# A nanobody against a Candidatus Omnitrophota thioesterase

Target, a thioesterase superfamily protein from Candidatus Omnitrophota (possibly one domain of it): MDSHTIDIRVRYADTDQMGVVYYSNYLVWFEIARTEFFRAIGMEYKKIEEERCIYLPVVEVYCRYKKPAKYDDNIFITTKVKEIGDSKIIFEYEIKKEDRIITIGNTTHVFINKEGKLIPIPEDIKQKLK

Starting nanobody (VHH), 123 residues: QVQLVESGGGLVQAGGSLRLSCTASGRTSNIREYAWFRQAPGKERDRVSAIGWSDGRTWYHDSVKGRFTISRDNAKNTVYLQMNSLKPEDTAVYYCAAVVLIDEEENAYKVYWGQGTQVTVSS

The site includes a helical stretch of the target carrying Tyr23, Ser24, Asn25 and Leu27, a neighbouring loop with Asp16, Gln17 and Tyr22, and a strand from Glu60 to Tyr65. The nanobody's CDR3 pairs with that strand and reaches the helix, while CDR1, CDR2 and several framework residues face the helix and loop. Numbering is sequential along each chain and follows no antibody scheme.

Structures and binding changes alike are computed, not measured, and reflect how a predictive model judges each variant's interface. Every trial mutates the current lead, initially the starting nanobody, and is compared with it.

## CDR3 between the helix and the strand

Trial 1 makes the CDR3 mutation V99F, and the variant is predicted to bind more tightly. Valine touches only target Tyr23, whereas phenylalanine also reaches Ser24 and Leu27. The larger ring probably fills space against the helix, outweighing the loss of packing between binder Arg57 and target Gln17. This variant becomes the current lead.

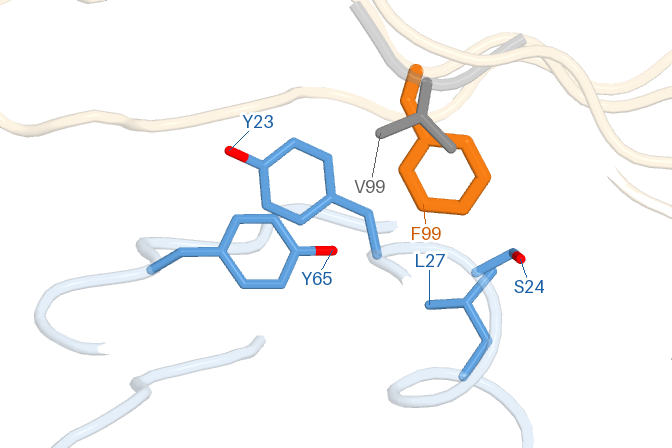
V99F beside target Tyr23, Ser24, Leu27 and Tyr65, with the old side chain gray, the new one orange and target residues blue. Dashes in these pictures mark polar contacts in a single prediction; only those that persist from model to model count as bonds in the text.

Trial 2 combines E106G, N107E and Y109F in CDR3; the modelled interface deteriorates. Glycine gives up the packing and salt bridge that Glu106 makes with target Arg64, although binder Glu107 and Asp103 now pair with that arginine. Position 107 keeps its main-chain pairing with target Tyr65 but loses a further hydrogen bond to that backbone. Phe109 retains the tyrosine's contacts and adds packing on target Tyr26 and Cys63. No single mutation can be blamed, and none is kept.

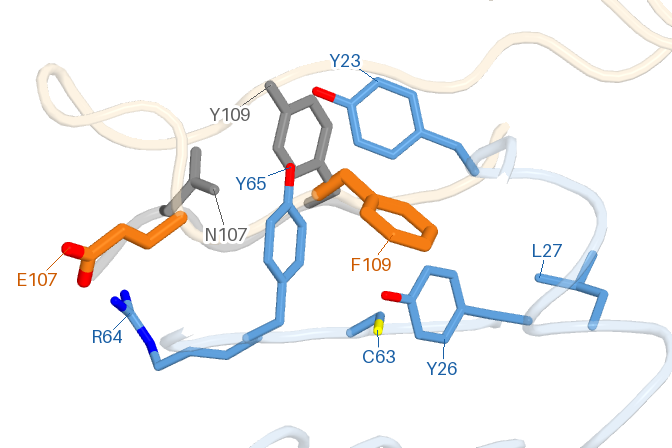
Y109F and N107E with target Tyr23, Tyr26, Cys63, Arg64 and Tyr65.

With F99S in trial 3, the nanobody is predicted to bind more weakly. Serine only grazes target Tyr23 and no longer reaches Ser24 or Leu27. A small polar side chain apparently leaves this largely hydrophobic patch uncovered, so Phe99 stays.

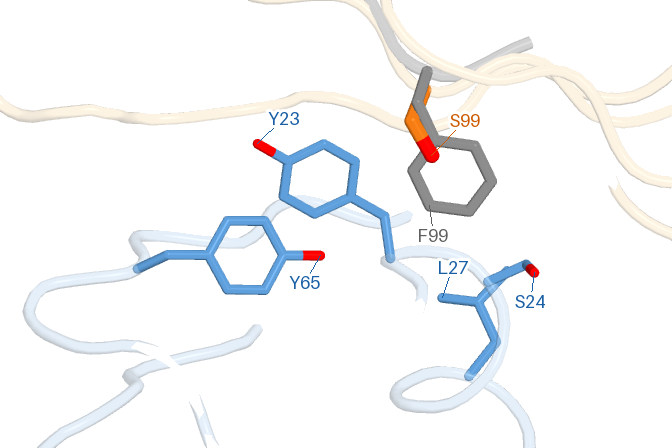
F99S with target Tyr23, Ser24, Leu27 and Tyr65.

## Along the strand edge

Trial 4, V111I in CDR3, leaves the modelled interface essentially unchanged. Both residues pack against target Leu27 and Val61 and pair with the Val61 backbone. Both are also beta-branched, which suits a strand, and the extra carbon finds no new partner. Binder Asn107 gains a hydrogen bond to target Tyr23 without evident benefit. The current lead keeps valine.

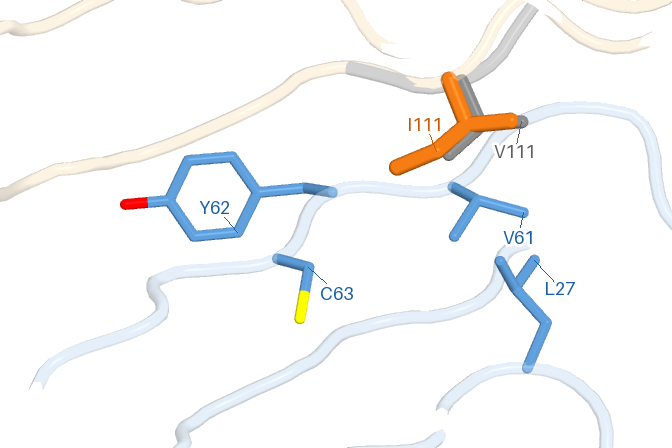
V111I with target Leu27, Val61, Tyr62 and Cys63.

In trial 5, the adjacent mutation K110S gives a variant predicted to bind more weakly. Lys110 lies against target Glu60 and forms a salt bridge with it. With serine, the nanobody adopts a different pose, in which this residue hydrogen-bonds to target His4 and Glu36. The charge pair may help hold CDR3 in register, and the lysine is retained.

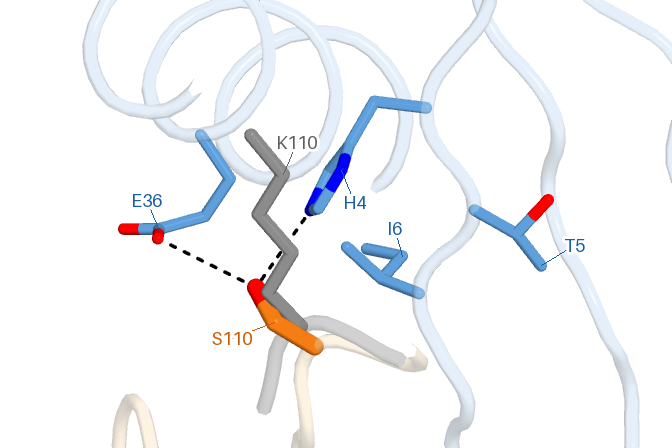
K110S with target His4, Thr5, Ile6 and Glu36, the old binder laid onto the new pose.

Trial 6 pairs S54D in CDR2 with Y109F in CDR3, and the modelled interface improves. Position 54 has no consistent target contact as either residue. Phe109, like the tyrosine, packs on target Tyr23 and Tyr65 and pairs with the Cys63 backbone, so the hydroxyl appears dispensable. The contacts do not explain the gain or assign it to either mutation. Both enter the current lead.

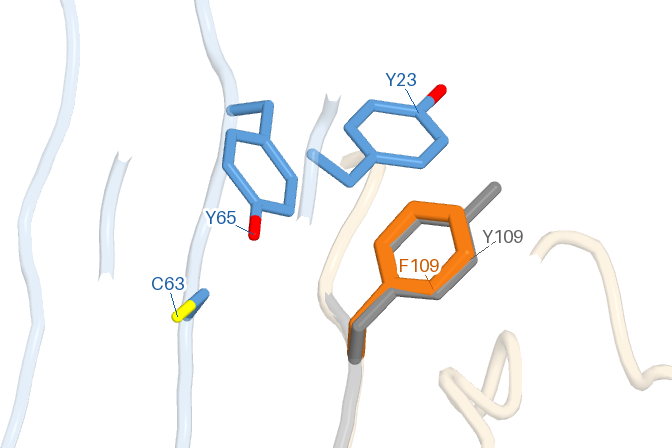
Y109F with target Tyr23, Cys63 and Tyr65.

## Around target Tyr22 and Tyr23

W59R, in CDR2, is trial 7, and the variant is predicted to bind more weakly. Tryptophan rests on target Tyr22 and hydrogen-bonds to the Ala13 backbone; arginine keeps only the Tyr22 contact. Some contacts form elsewhere, but binder Arg57 loses a salt bridge to target Asp16, and binder Phe37 and Arg47 stop packing on target Ser24. A flexible, charged side chain may support this region less well than a ring. Trp59 stays.

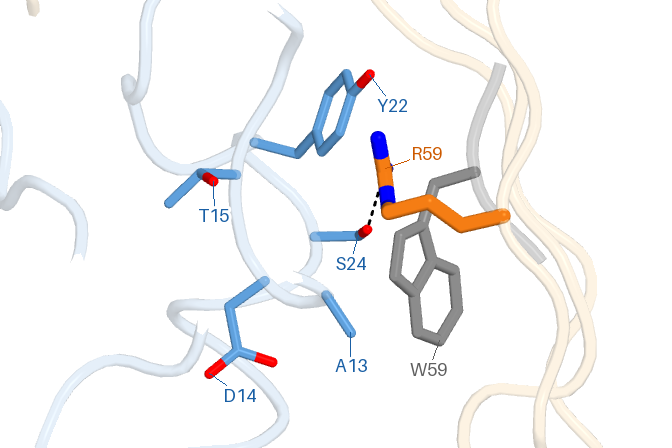
W59R with target Ala13, Asp14, Thr15, Tyr22 and Ser24.

Trial 8 brings together R32K and E33Q in CDR1 and F109H in CDR3. The modelled interface deteriorates. Position 32 loses its faint contact with target Tyr23. Gln33 still hydrogen-bonds to target Ser24, but lacks the glutamate's packing on Tyr22 and Tyr23 and its bond to the Tyr23 backbone. His109 keeps the phenylalanine's contacts with a more polar ring. Poorer coverage of the target's tyrosines is a plausible cause, though the effects cannot be separated. The set is dropped.

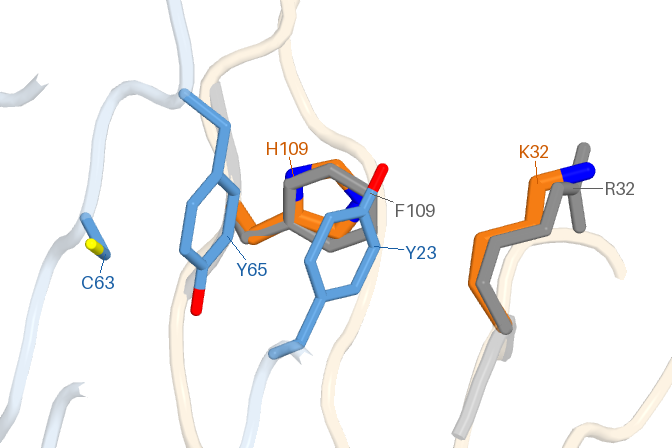
F109H and R32K with target Tyr23, Cys63 and Tyr65.

Trial 9 introduces G52T in CDR2, and the result is predicted to bind more tightly. Glycine has no lasting contact with the target, while threonine packs against its Tyr22. A compact side chain seems to fill a gap beside the ring, and it may also stiffen CDR2. Thr52 joins the current lead.

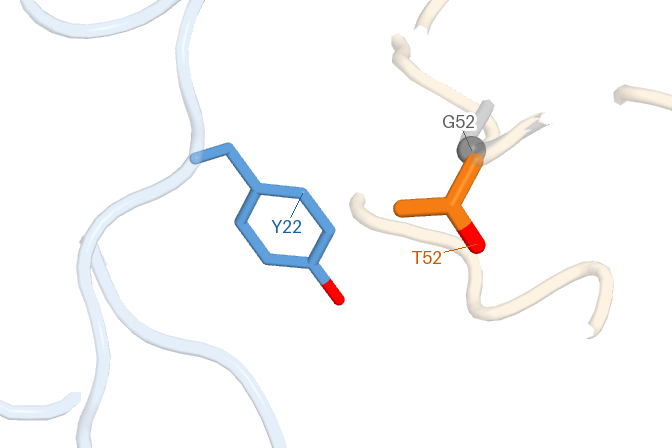
G52T next to target Tyr22.

## Spanning CDR2 and CDR3

In trial 10, R57K in CDR2 accompanies F99I and A108P in CDR3, and the modelled interface deteriorates sharply. In the current lead, Arg57 forms a salt bridge with target Asp16, Phe99 covers the helix, and Ala108 packs on target Tyr62 and Arg64. The variant cannot be placed reliably, so its contacts are unknown. Proline could distort the paired stretch of CDR3 and isoleucine lacks the ring, but neither is tested alone. All three are discarded.

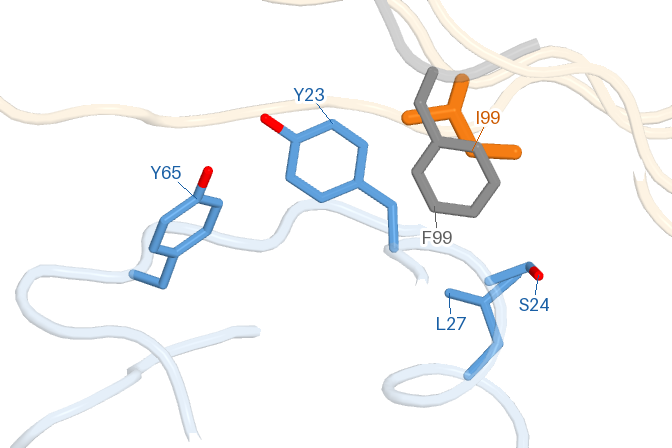
F99I with target Tyr23, Ser24, Leu27 and Tyr65.

Trial 11 combines R57F, E106Q and V111W, giving a variant predicted to bind much more weakly. It has no trustworthy binding pose. The mutations remove the charges that pair with target Asp16 and Arg64, and put a bulky ring where valine fits against target Leu27 and Val61. Any of these could contribute, and the current lead stands.

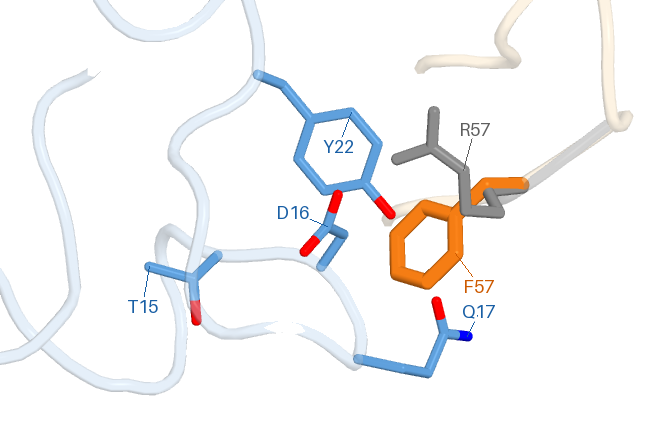
R57F with target Thr15, Asp16, Gln17 and Tyr22, the variant laid onto the earlier design's pose.

## CDR3 side chains facing the helix and strand

Trial 12 restores the starting residue with F99V, and the modelled interface deteriorates. Valine again reaches target Tyr23 but not Ser24 or Leu27. New packing by binder Arg32 and Glu44 does not compensate. This mirrors trial 1 in a different background and supports keeping Phe99.

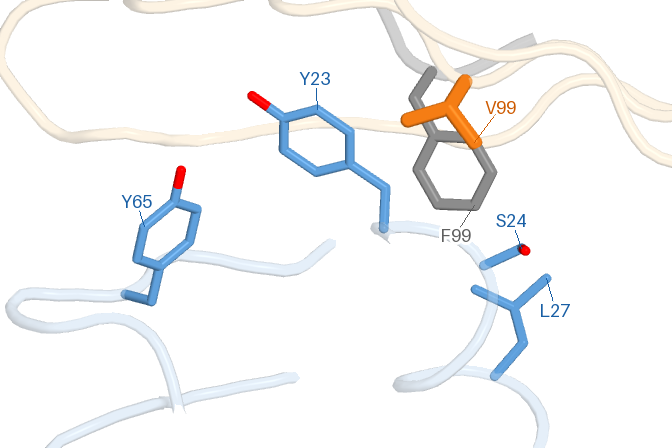
F99V with target Tyr23, Ser24, Leu27 and Tyr65.

Trial 13 tests E106G alone, and the nanobody is predicted to bind far more weakly. The packing and salt bridge with target Arg64 give way to a backbone hydrogen bond with Tyr65. Neighbours loosen too: binder Asn107 and Phe109 each lose a contact with target Tyr65, and binder Ala108 leaves target Tyr62. Despite gains elsewhere, this suggests that Glu106, which is kept, steadies the whole segment. The milder drop in trial 2 may reflect the substitute salt bridges there.

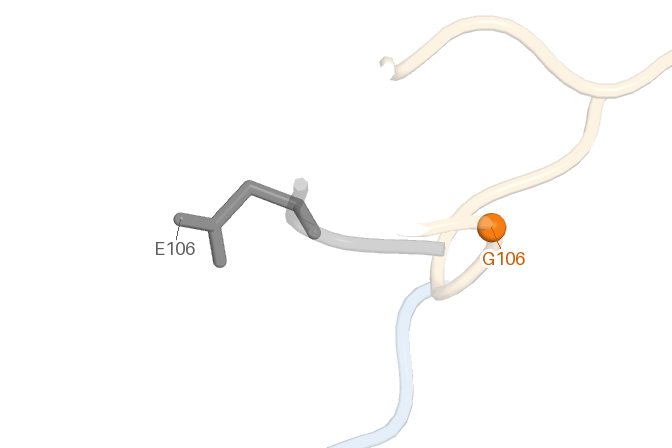
E106G with the old binder laid onto the new pose and no target residue close enough to be drawn.

With F99Y in trial 14, the modelled interface deteriorates greatly. Tyrosine packs on the same target residues as phenylalanine: Tyr23, Ser24 and Leu27. Elsewhere, binder Phe37 leaves target Ser24 and new contacts appear, including a salt bridge from binder Glu44 to target Arg34. These shifts do not account for so large a loss. The hydroxyl may be crowded, or buried without a partner. Phe99 remains.

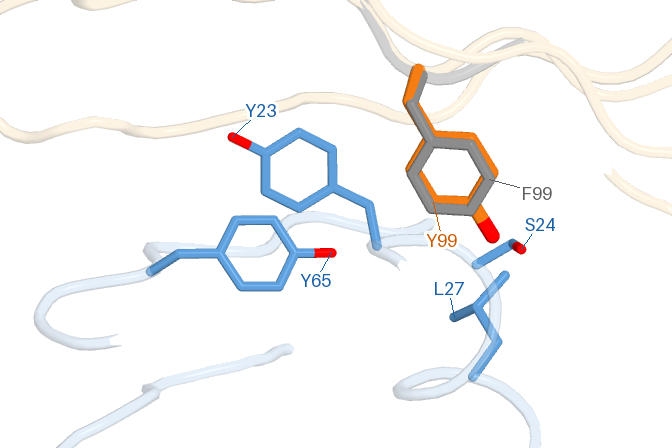
F99Y with target Tyr23, Ser24, Leu27 and Tyr65.

Trial 15, E106L, yields a variant predicted to bind much more weakly. Leucine still packs on target Arg64 but cannot form the salt bridge. Taken with the glycine result, this suggests that the position needs negative charge and that bulk cannot replace it. The glutamate stays.

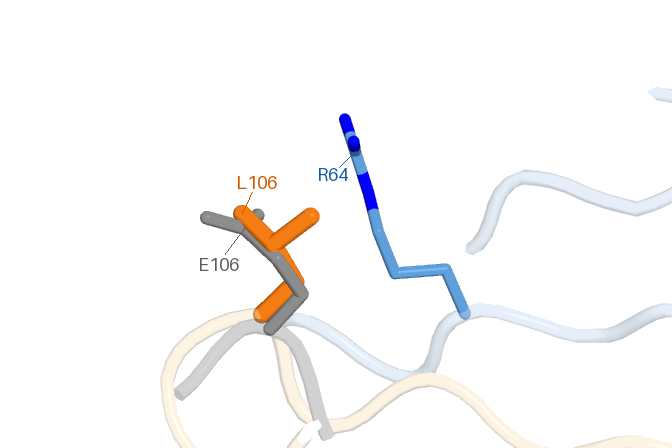
E106L next to target Arg64.

Trial 16 joins R32V in CDR1 with K110T in CDR3; the modelled interface deteriorates. Val32 packs on target Tyr23, which arginine only brushes. Thr110 trades the salt bridge with target Glu60 for a hydrogen bond to the Val61 backbone, and binder Val111 loses its own pairing with that backbone. This echoes K110S, though R32V may share responsibility. Neither is carried forward.

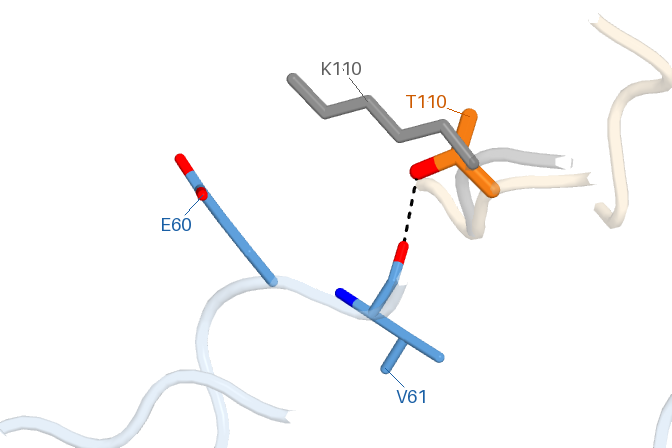
K110T with target Glu60 and Val61.

## CDR1 and CDR2 at the target loop

Trial 17 combines E33D in CDR1 with R57S and W59Y in CDR2, and the variant is predicted to bind more tightly. Asp33 still packs on target Tyr23 but loses the Tyr22 contact and the hydrogen bonds to Tyr23 and Ser24. Ser57 gives up the salt bridge and only skims target Asp16, Gln17 and Tyr22. Tyr59 stays on target Tyr22 without bonding to Ala13. These losses do not explain the gain; perhaps three smaller side chains let the loops settle closer. The mutations are kept as a set.

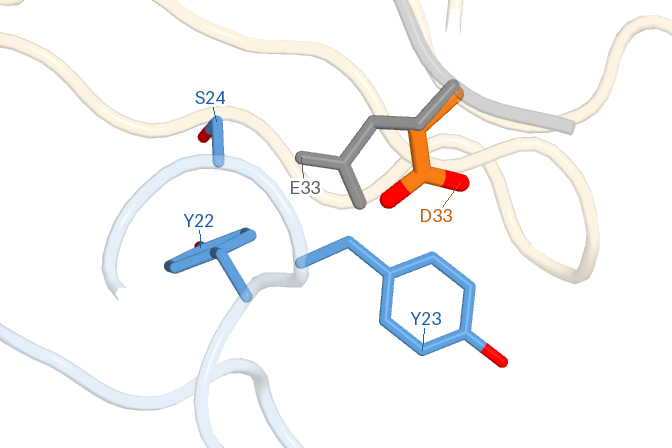
E33D with target Tyr22, Tyr23 and Ser24.

## The whole interface

The best design overall carries E33D, G52T, S54D, R57S, W59Y, V99F and Y109F. It is predicted to bind far more tightly than the starting nanobody, with a confidently modelled interface.

Its sequence: QVQLVESGGGLVQAGGSLRLSCTASGRTSNIRDYAWFRQAPGKERDRVSAITWDDGSTYYHDSVKGRFTISRDNAKNTVYLQMNSLKPEDTAVYYCAAFVLIDEEENAFKVYWGQGTQVTVSS

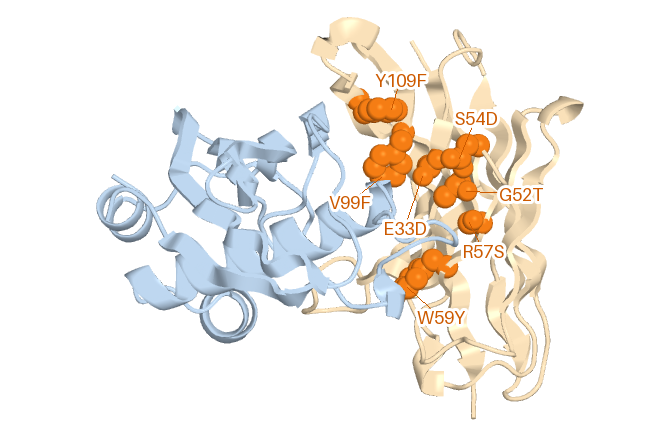
The final complex, with the target pale blue, the binder pale orange and side chains that differ from the start shown as orange spheres.

Against the target's helix, the predictions favor phenylalanine at binder position 99, covering Tyr23, Ser24 and Leu27. Valine and serine appear too small, and tyrosine fares much worse. Framework Phe37, Arg47 and Trp113 also contact this helix but are never varied.

Along the target's strand, they favor backbone pairing through binder positions 107, 109 and 111, flanked by two salt bridges: binder Glu106 to target Arg64, and binder Lys110 to target Glu60. Phenylalanine suits position 109, and valine or isoleucine suits 111.

At target Tyr22, they favor threonine over glycine at binder position 52, and an aromatic residue over arginine at 59. The polar contacts of binder positions 33, 57 and 59 seem negotiable, at least when changed together.

The clearest things to avoid are losing the charge at binder position 106 or 110, and shrinking or hydroxylating the ring at 99. Proline at 108 and tryptophan at 111 are also suspect, though each is seen only alongside other mutations.